# Substitutions in a nanobody designed against a Fusarium transferase-family protein

The target was a transferase-family protein, or possibly one domain of it, from the *Fusarium fujikuroi* species complex.

Target sequence: MNEFNFKDLFIKHPEKPNLWLYMGRSNDIICLEDAQKLSPIETENMICAHPSVKGCVMIGNGQKFACLMVELKDDVPRDLGTIEGLRKGLGDIIDQADQNQLRRGYLRRDYIIIADPKRPLPRTEKGTISRRAALKRCEEEFVAFYRLKGEATVGVGQRTAERA

Starting nanobody, numbered sequentially along the chain: QVQLQESGGGLVQAGGSLRLSCAASGRTLSSYSVGWFRQAPGKEREFVATVYRSDGDTVYADFVKGRFTLSRDNAKNMVYLQMNSLKPEDTAVYYCGASGLYGYIIFDDDIQYWGQGTQVTVSS

A model of the two together, with the target as the first chain:
């Protein structure tokens, strides 16, 4: 049997023996480079509640911090002032989402990509955004983003060795 | 990995025109969103214009007010900034920058690769 991608994930409660906390479906969990596990659903829902947003996907497997790719509605103006304000406002939402986490500091307000309106995020037949398909279709852009943030390299030791 | 080189700067009288060019070595510019930024002495670098990698749509800073036109020539692997009706306040070092992101590239911290800059000086 192949490794389960849809298995429910539970963790042991840190203070109460024999109690387990539900973390979500295994294929929805982001595992960061330090093995911290994030459930993206609440943060994605908070971002999608923004009136200018029509869709959003969080990714970050193997990275230090999660990244959100955000689709804006078609009627949102694309001028400089509007986009600047949207990035600030979405950053405020990400800050609030980070405060809601059990462990803070893994959701960074500047880890946002505003999606190109001509490259819509892939959706399932039910109309929900497919994280797996988004990772595959947008891999090049996610790699570019993390390289921009200095996270494309192997481990902290490797990054230190690359500094002259 | 990609190196960018600006050209076309110089000295021009107010009201004149210049055409800046940005060329890449190592990789095609069609794989990047390309932005123009400028920095006057003692000031922070500021956004001028960007062209998206996917379809060539452009965004301009408000101070441009229709005076500058950004274009991409994929066949020549060039990005151009046509600057018309130049004013003394347009005096600055102009930089092109490239990002592998498809979205709106209007902040200098979105830029992965910078050119070395070309001086534009507009005399009154």
């Amino acid at each position: 049997m192949n490794e389960f991608n849809f298995k429910d994930l539970f963790i042991k409660h840190p203070e109460k023996p024999n109690l387990w906390l539900y973390m979500g479906r295994s294929n929805d969990i982001i595992c960061l480079e330090d093995a911290q596990k994030l459930s993206p659903i609440e943060t994605e829902n908070m971002i999608c509640a923004h009136p200018s947003v029509k869709g959003c996907v969080m990714i970050g497997n193997g990275q230090k911090f999660a990244c959100l790719m955000v689709e804006l509605k078609d009627d949102v103006p694309r001028d400089l002032g509007t986009i600047e304000g949207l990035r600030k406002g979405l950053g405020d939402i990400i800050d609030q989402a980070d405060q809601n986490q059990l462990r803070r500091g893994y959701l960074r307000r500047d880890y946002i990509i505003i999606a190109d309106p001509k490259r819509p995020l892939p959706r399932t037949e039910k109309g929900t955004i497919s994280r797996r398909a988004a990772l595959k279709r947008c891999e090049e852009e996610f790699v570019a983003f993390y390289r921009l943030k200095g996270e494309a390299t192997v481990g902290v030791g490797q990054r230190t060795a690359e500094r002259a | 990995q990609v190196q960018l080189q600006e050209s076309g700067g110089g000295l021009v009288q107010a009201g004149g025109s210049l055409r800046l060019s940005c060329a890449a070595s190592g990789r095609t510019l069609s794989s990047y969103s390309v932005g123009w930024f400028r920095q006057a002495p003692g000031k922070e670098r500021e956004f001028v214009a960007t062209v998206y990698r996917s379809d060539g749509d452009t965004v301009y800073a408000d101070f441009v007010k229709g005076r500058f036109t950004l274009s991409r020539d994929n066949a020549k692997n060039m990005v151009y900034l046509q600057m018309n009706s130049l004013k003394p306040e347009d005096t600055a070092v102009y930089y092109c920058g490239a990002s592998g992101l498809y979205g709106y590239i209007i902040f200098d911290d979105d830029i992965q690769y910078w050119g070395q800059g070309t001086q534009v000086t507009v005399s009154s």

All structures and binding outcomes described here were computed, and none was measured experimentally.

## Val59→Pro

With Val59→Pro in place, the binder was predicted to underperform the running best, at this stage the starting design. Val59, in the nanobody's CDR2, had only grazed target Arg78 and Leu80, and the proline variant could not be placed on the target with confidence. Such slight contacts hardly explained the loss. Proline restricts the backbone and lacks an amide hydrogen, so it may have disturbed the local fold.

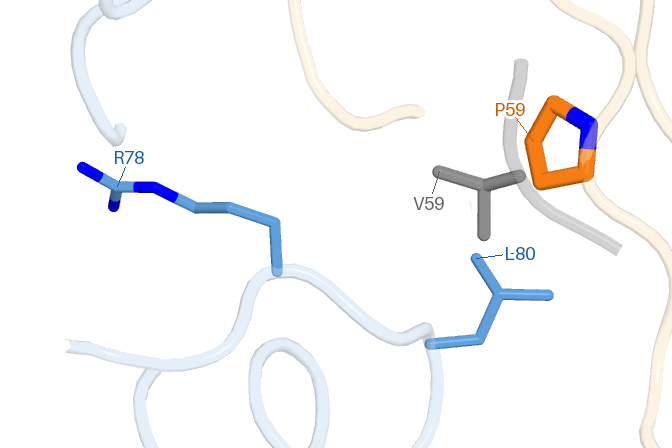
Val59→Pro near target Arg78 and Leu80, with the old side chain in gray, the new one in orange and target residues in blue. Each close-up shows one of several predicted models, with close polar atoms joined by dashes; some don't hold up in repeat predictions, and the text doesn't count them.

## Ile111→Glu

Modelling indicated that Ile111→Glu greatly weakened the interface with the target. Ile111 of CDR3 had made only marginal contact with target Leu148, and no reliable binding arrangement emerged with glutamate. A charge may have been poorly tolerated beside this nonpolar helical residue, or the isoleucine may have supported CDR3 itself.

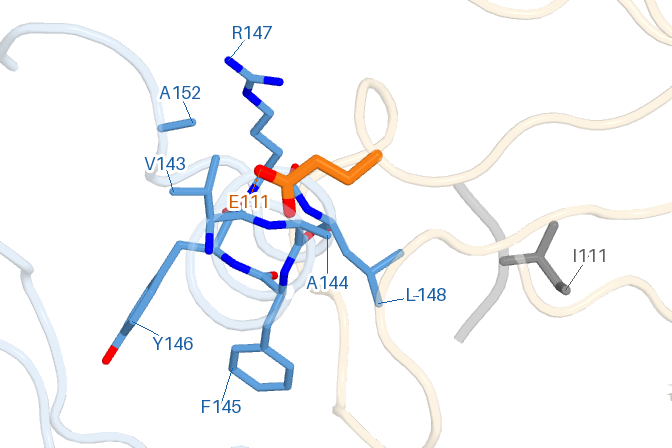
Ile111→Glu laid onto the earlier design's pose, with target residues including Ala144, Phe145 and Leu148.

## Leu101→Pro

Set against the running best, Leu101→Pro was predicted to fall far short. Leu101 of CDR3 had rested against Glu141 and Phe145, about one turn apart on a target helix, whereas the variant's position on the target was uncertain. Leucine is well suited to covering an aromatic ring and the methylene groups of a glutamate. Proline probably both shortened that reach and constrained the loop.

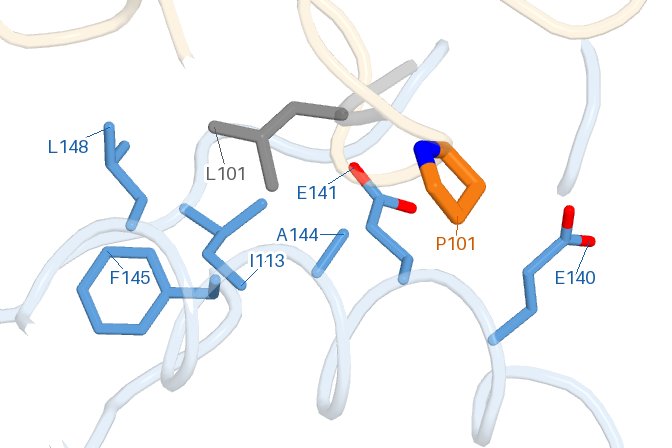
Leu101→Pro laid onto the earlier design's pose, with target residues including Ile113, Glu141 and Phe145.

## Phe107→Asn

Phe107→Asn made predicted binding much weaker. The CDR3 phenylalanine had lain against Glu84 and Arg87 on another target helix, and the asparagine variant yielded no dependable complex. Although both target residues are charged, their long side chains offer surface on which a ring can pack. A small polar amide presumably could not cover it.

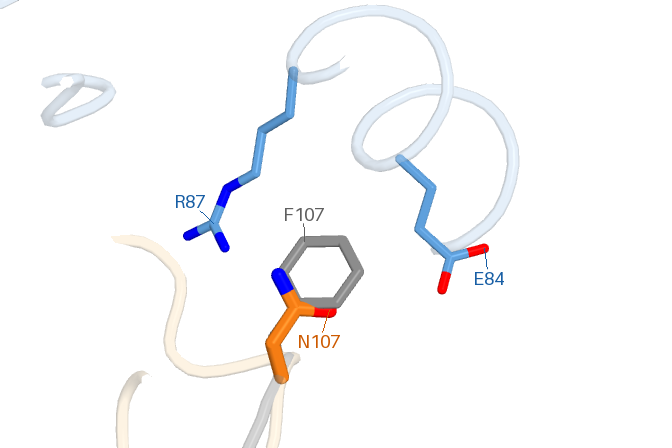
Phe107→Asn beside target Glu84 and Arg87.

## Gly100→Asp

In the presence of Gly100→Asp, predicted binding appeared sharply diminished. Gly100 of CDR3 had lightly brushed target Glu141 and Ala144, and with aspartate the binder had no well-defined placement. The new side chain may have crowded the helix, brought a negative charge too near Glu141, or removed backbone freedom that the loop needed. None of the first five substitutions was retained.

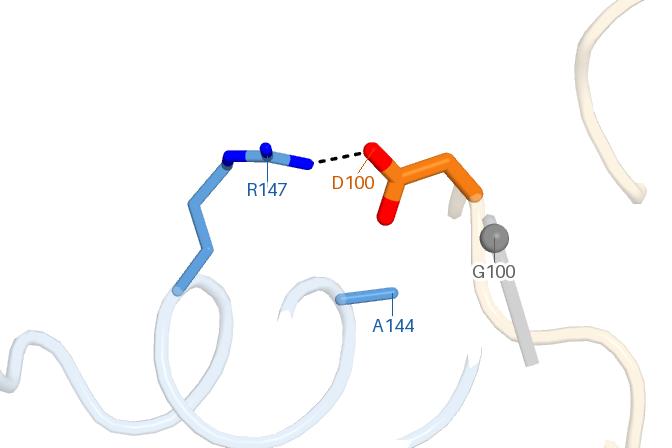
Gly100→Asp with target Ala144 and Arg147.

## Asp110→Tyr

With Asp110→Tyr in place, the binder was predicted to outbind the running best. The CDR3 aspartate had formed a salt bridge with target Arg87. Tyrosine instead packed against that arginine and hydrogen-bonded to the backbone of Ile112 in a target strand. Elsewhere in the binder, Asp109 took over the salt bridge with Arg87, while Tyr104 gained contact with target Pro117 and Phe107 with target Ile83.

The gain plausibly came from adding packing and a backbone hydrogen bond while a neighbour preserved the charge pairing. This variant became the running best.

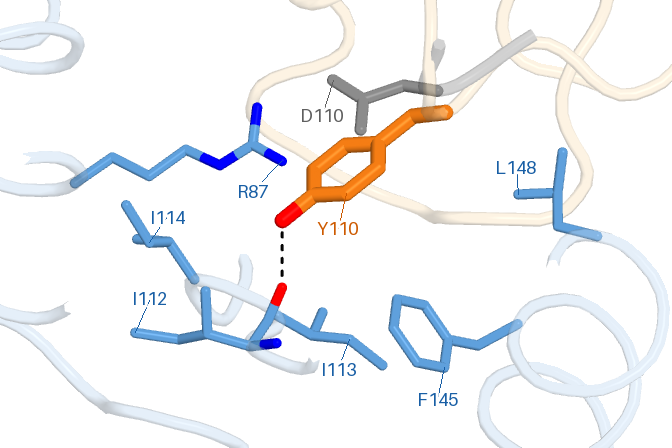
Asp110→Tyr among target residues including Arg87, Ile112 and Phe145.

## Asp109→Ser

The model indicated that Asp109→Ser severely weakened the interface. Asp109 of CDR3 had supplied the salt bridge to target Arg87, and the serine variant could not be positioned reliably. A short, neutral hydroxyl cannot balance an arginine's charge as a carboxylate does, which suggested that the newly acquired bridge was important.

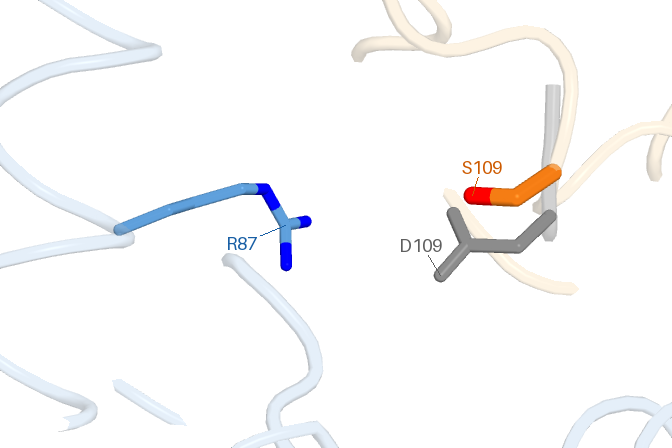
Asp109→Ser beside target Arg87.

## Tyr110→Phe

Compared with the running best, Tyr110→Phe was predicted to perform worse. Phenylalanine kept the packing against target Arg87 and also contacted Phe145, but lost the hydrogen bond to the backbone of target Ile112. Because the two side chains differ only by a hydroxyl, the comparison pointed to that bond as part of tyrosine's advantage.

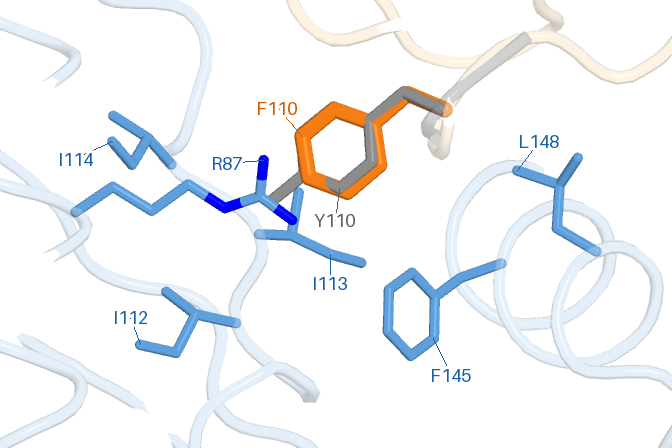
Tyr110→Phe among target residues including Arg87, Ile112 and Phe145.

## Tyr52→Gln

Tyr52→Gln made computed binding weaker. Neither side chain at this CDR2 position held a persistent contact with the target, so the contacts did not explain the result. The ring may have helped to organise the neighbouring loops. The running best still carried Asp110→Tyr alone.

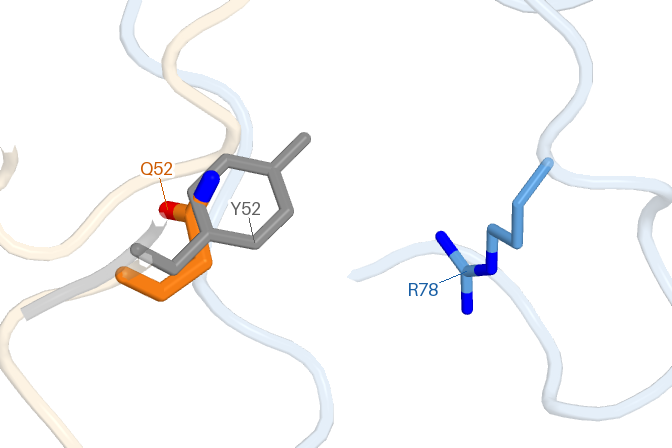
Tyr52→Gln with target Arg78.

## Gly103→Ser

In the presence of Gly103→Ser, predicted binding appeared greatly enhanced. Gly103 of CDR3 had only skimmed target Ile114, Asp116 and Glu141. Serine packed against Ile114 in the target strand, and the binder shifted its position.

The contacts of CDR2 changed as well. Binder Arg53 gained a salt bridge with target Asp116, although it also approached the like-charged Arg119, and binder Ser54 came to rest against target Lys118. Binder Asp55 and Asp57 both lost their salt bridges to Lys118, and Asp55 its packing there too.

A small side chain may have filled space left by glycine and settled CDR3 into a better fit, but its direct contribution could not be separated from that of the shift. The variant became the running best, carrying Gly103→Ser/Asp110→Tyr.

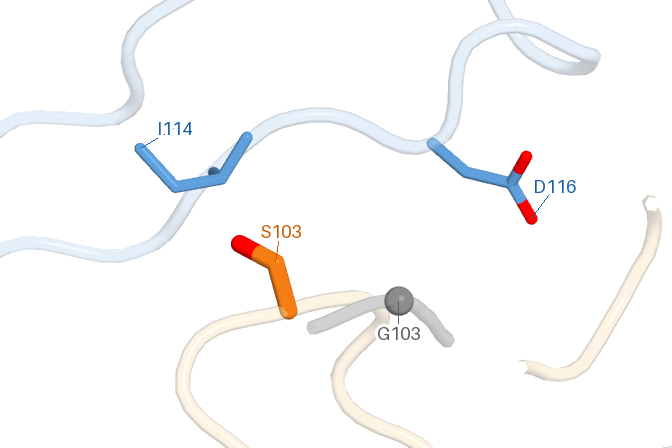
Gly103→Ser beside target Ile114 and Asp116.

## Asp109→Ile

With Asp109→Ile in place, the binder was predicted to lag far behind the running best. Asp109 had kept its salt bridge with target Arg87 through the shift, and the isoleucine variant gave no trustworthy arrangement. A small polar residue and a branched hydrophobic one had now both fared badly here, making loss of the negative charge the simplest shared explanation.

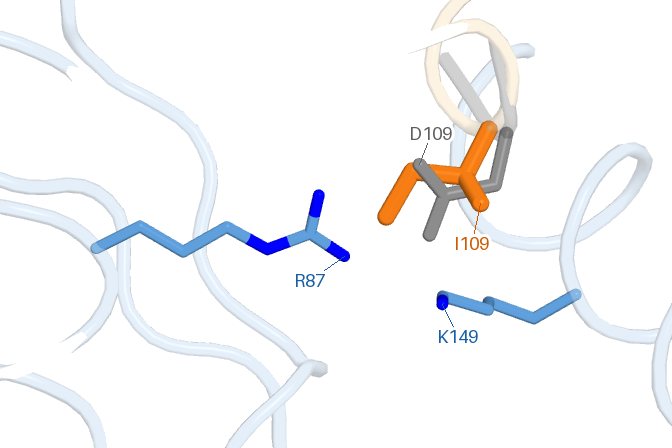
Asp109→Ile laid onto the earlier design's pose, with target Arg87 and Lys149.

## Tyr110→Leu

According to the model, Tyr110→Leu weakened the interface. In the running best, Tyr110 packed against target Phe145 and hydrogen-bonded to the backbone of target Ile112. Leucine preserved only the Phe145 contact. As with phenylalanine, nonpolar packing alone seemed unable to replace a side chain that also delivered a hydroxyl to the strand.

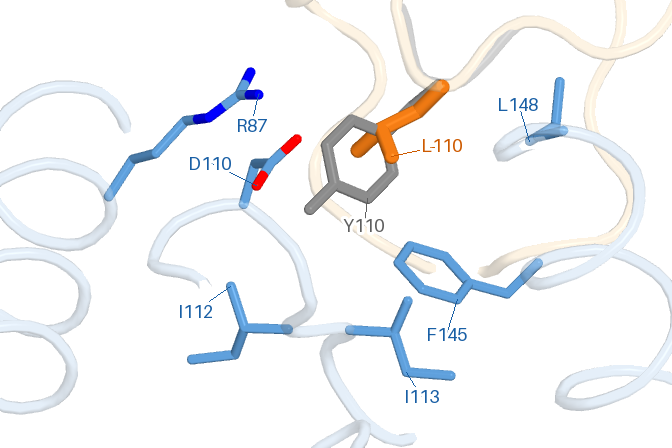
Tyr110→Leu among target residues including Arg87, Ile112 and Phe145.

## Tyr102→Ser

Tyr102→Ser was predicted to underperform the running best. This CDR3 tyrosine had hydrogen-bonded to target Arg78 and lain across the target loop formed by Ala115, Asp116 and Pro117. Serine kept only the contact with Asp116. It still offered a hydroxyl, but apparently lacked both the length to reach Arg78 and the surface to cover the loop.

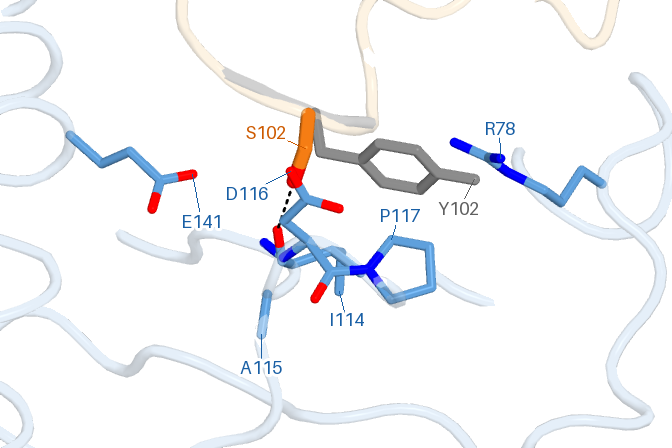
Tyr102→Ser among target residues including Arg78, Ala115, Asp116 and Pro117.

## Phe107→Ser

Phe107→Ser made predicted binding weaker. The ring had covered target Ile83, Glu84 and Arg87, whereas serine made only glancing contact with Arg87. A new contact between binder Leu101 and target Ala144 did not make up the difference. Together with the asparagine variant, this suggested that the helix face favoured a large nonpolar partner. The two losses differed in size, but arose in different designs and could not be compared directly.

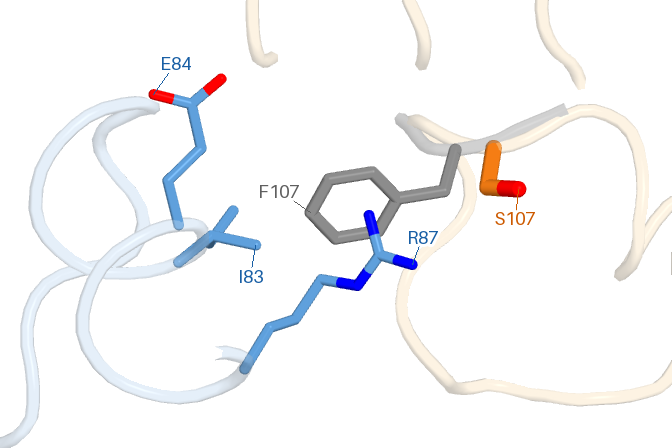
Phe107→Ser beside target Ile83, Glu84 and Arg87.

## Tyr110→Asp

In the presence of Tyr110→Asp, which restored the starting residue, predicted binding appeared markedly diminished. Aspartate re-formed its salt bridge with target Arg87 but gave up the Phe145 packing and the hydrogen bond to the backbone of target Ile112. Binder Tyr102 also lost contact with target Ala115, and binder Phe107 with target Ile83. Tyrosine therefore still mattered alongside Ser103, perhaps partly by helping to seat the rest of CDR3.

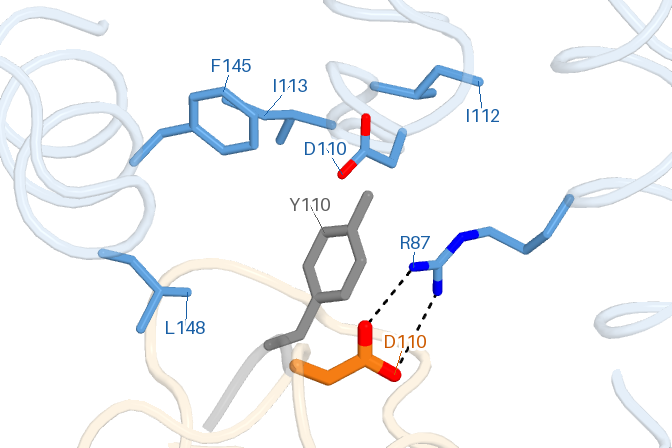
Tyr110→Asp among target residues including Arg87, Ile112 and Phe145.

## The final design

The best design overall carried Gly103→Ser/Asp110→Tyr. It was predicted to bind far better than the starting nanobody, and its interface was modelled with confidence.

Final sequence: QVQLQESGGGLVQAGGSLRLSCAASGRTLSSYSVGWFRQAPGKEREFVATVYRSDGDTVYADFVKGRFTLSRDNAKNMVYLQMNSLKPEDTAVYYCGASGLYSYIIFDDYIQYWGQGTQVTVSS

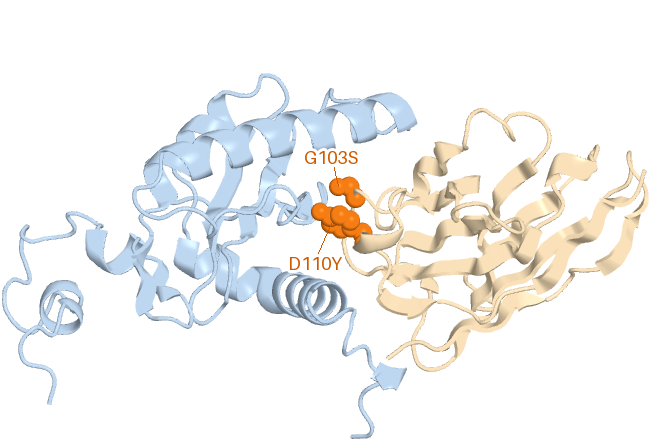
The whole final complex, with the target in pale blue, the binder in pale orange and the side chains of Ser103 and Tyr110 as orange spheres.

## What the predictions favoured for this target

The predictions favoured an interface carried mainly by CDR3. On the target helix bearing Ile83, Glu84 and Arg87, they called for a large nonpolar side chain at binder position 107 and an acidic one at 109. Along the target strand, they preferred serine to glycine at binder position 103, against Ile114. At 110, tyrosine surpassed aspartate, phenylalanine and leucine, probably because it combined packing with a hydrogen bond to the backbone of target Ile112. Binder Leu101 supplied hydrophobic cover for target Ile113, Glu141 and Phe145, while Tyr102 offered the ring and reach suited to the Ala115–Pro117 loop and Arg78.

Other contacts in the final model were never tested by substitution. Binder Phe47, Tyr104 and Ile106 covered the nonpolar patch around target Leu80 and Ile83, with Tyr104 also reaching the strand and the backbone of Arg87. Binder Arg53 and Ser54 engaged target Asp116, and binder Gln112 rested on target Leu148.

The predictions disfavoured small polar replacements for the aromatic residues at binder positions 102 and 107, loss of the charge at 109, acidic residues at 100, 110 or 111, and proline at 59 or 101. They also favoured keeping Tyr52, which packed against target Arg78 in the final model. Sparse contact did not make a position free to change, and more salt bridges did not by themselves mean stronger predicted binding.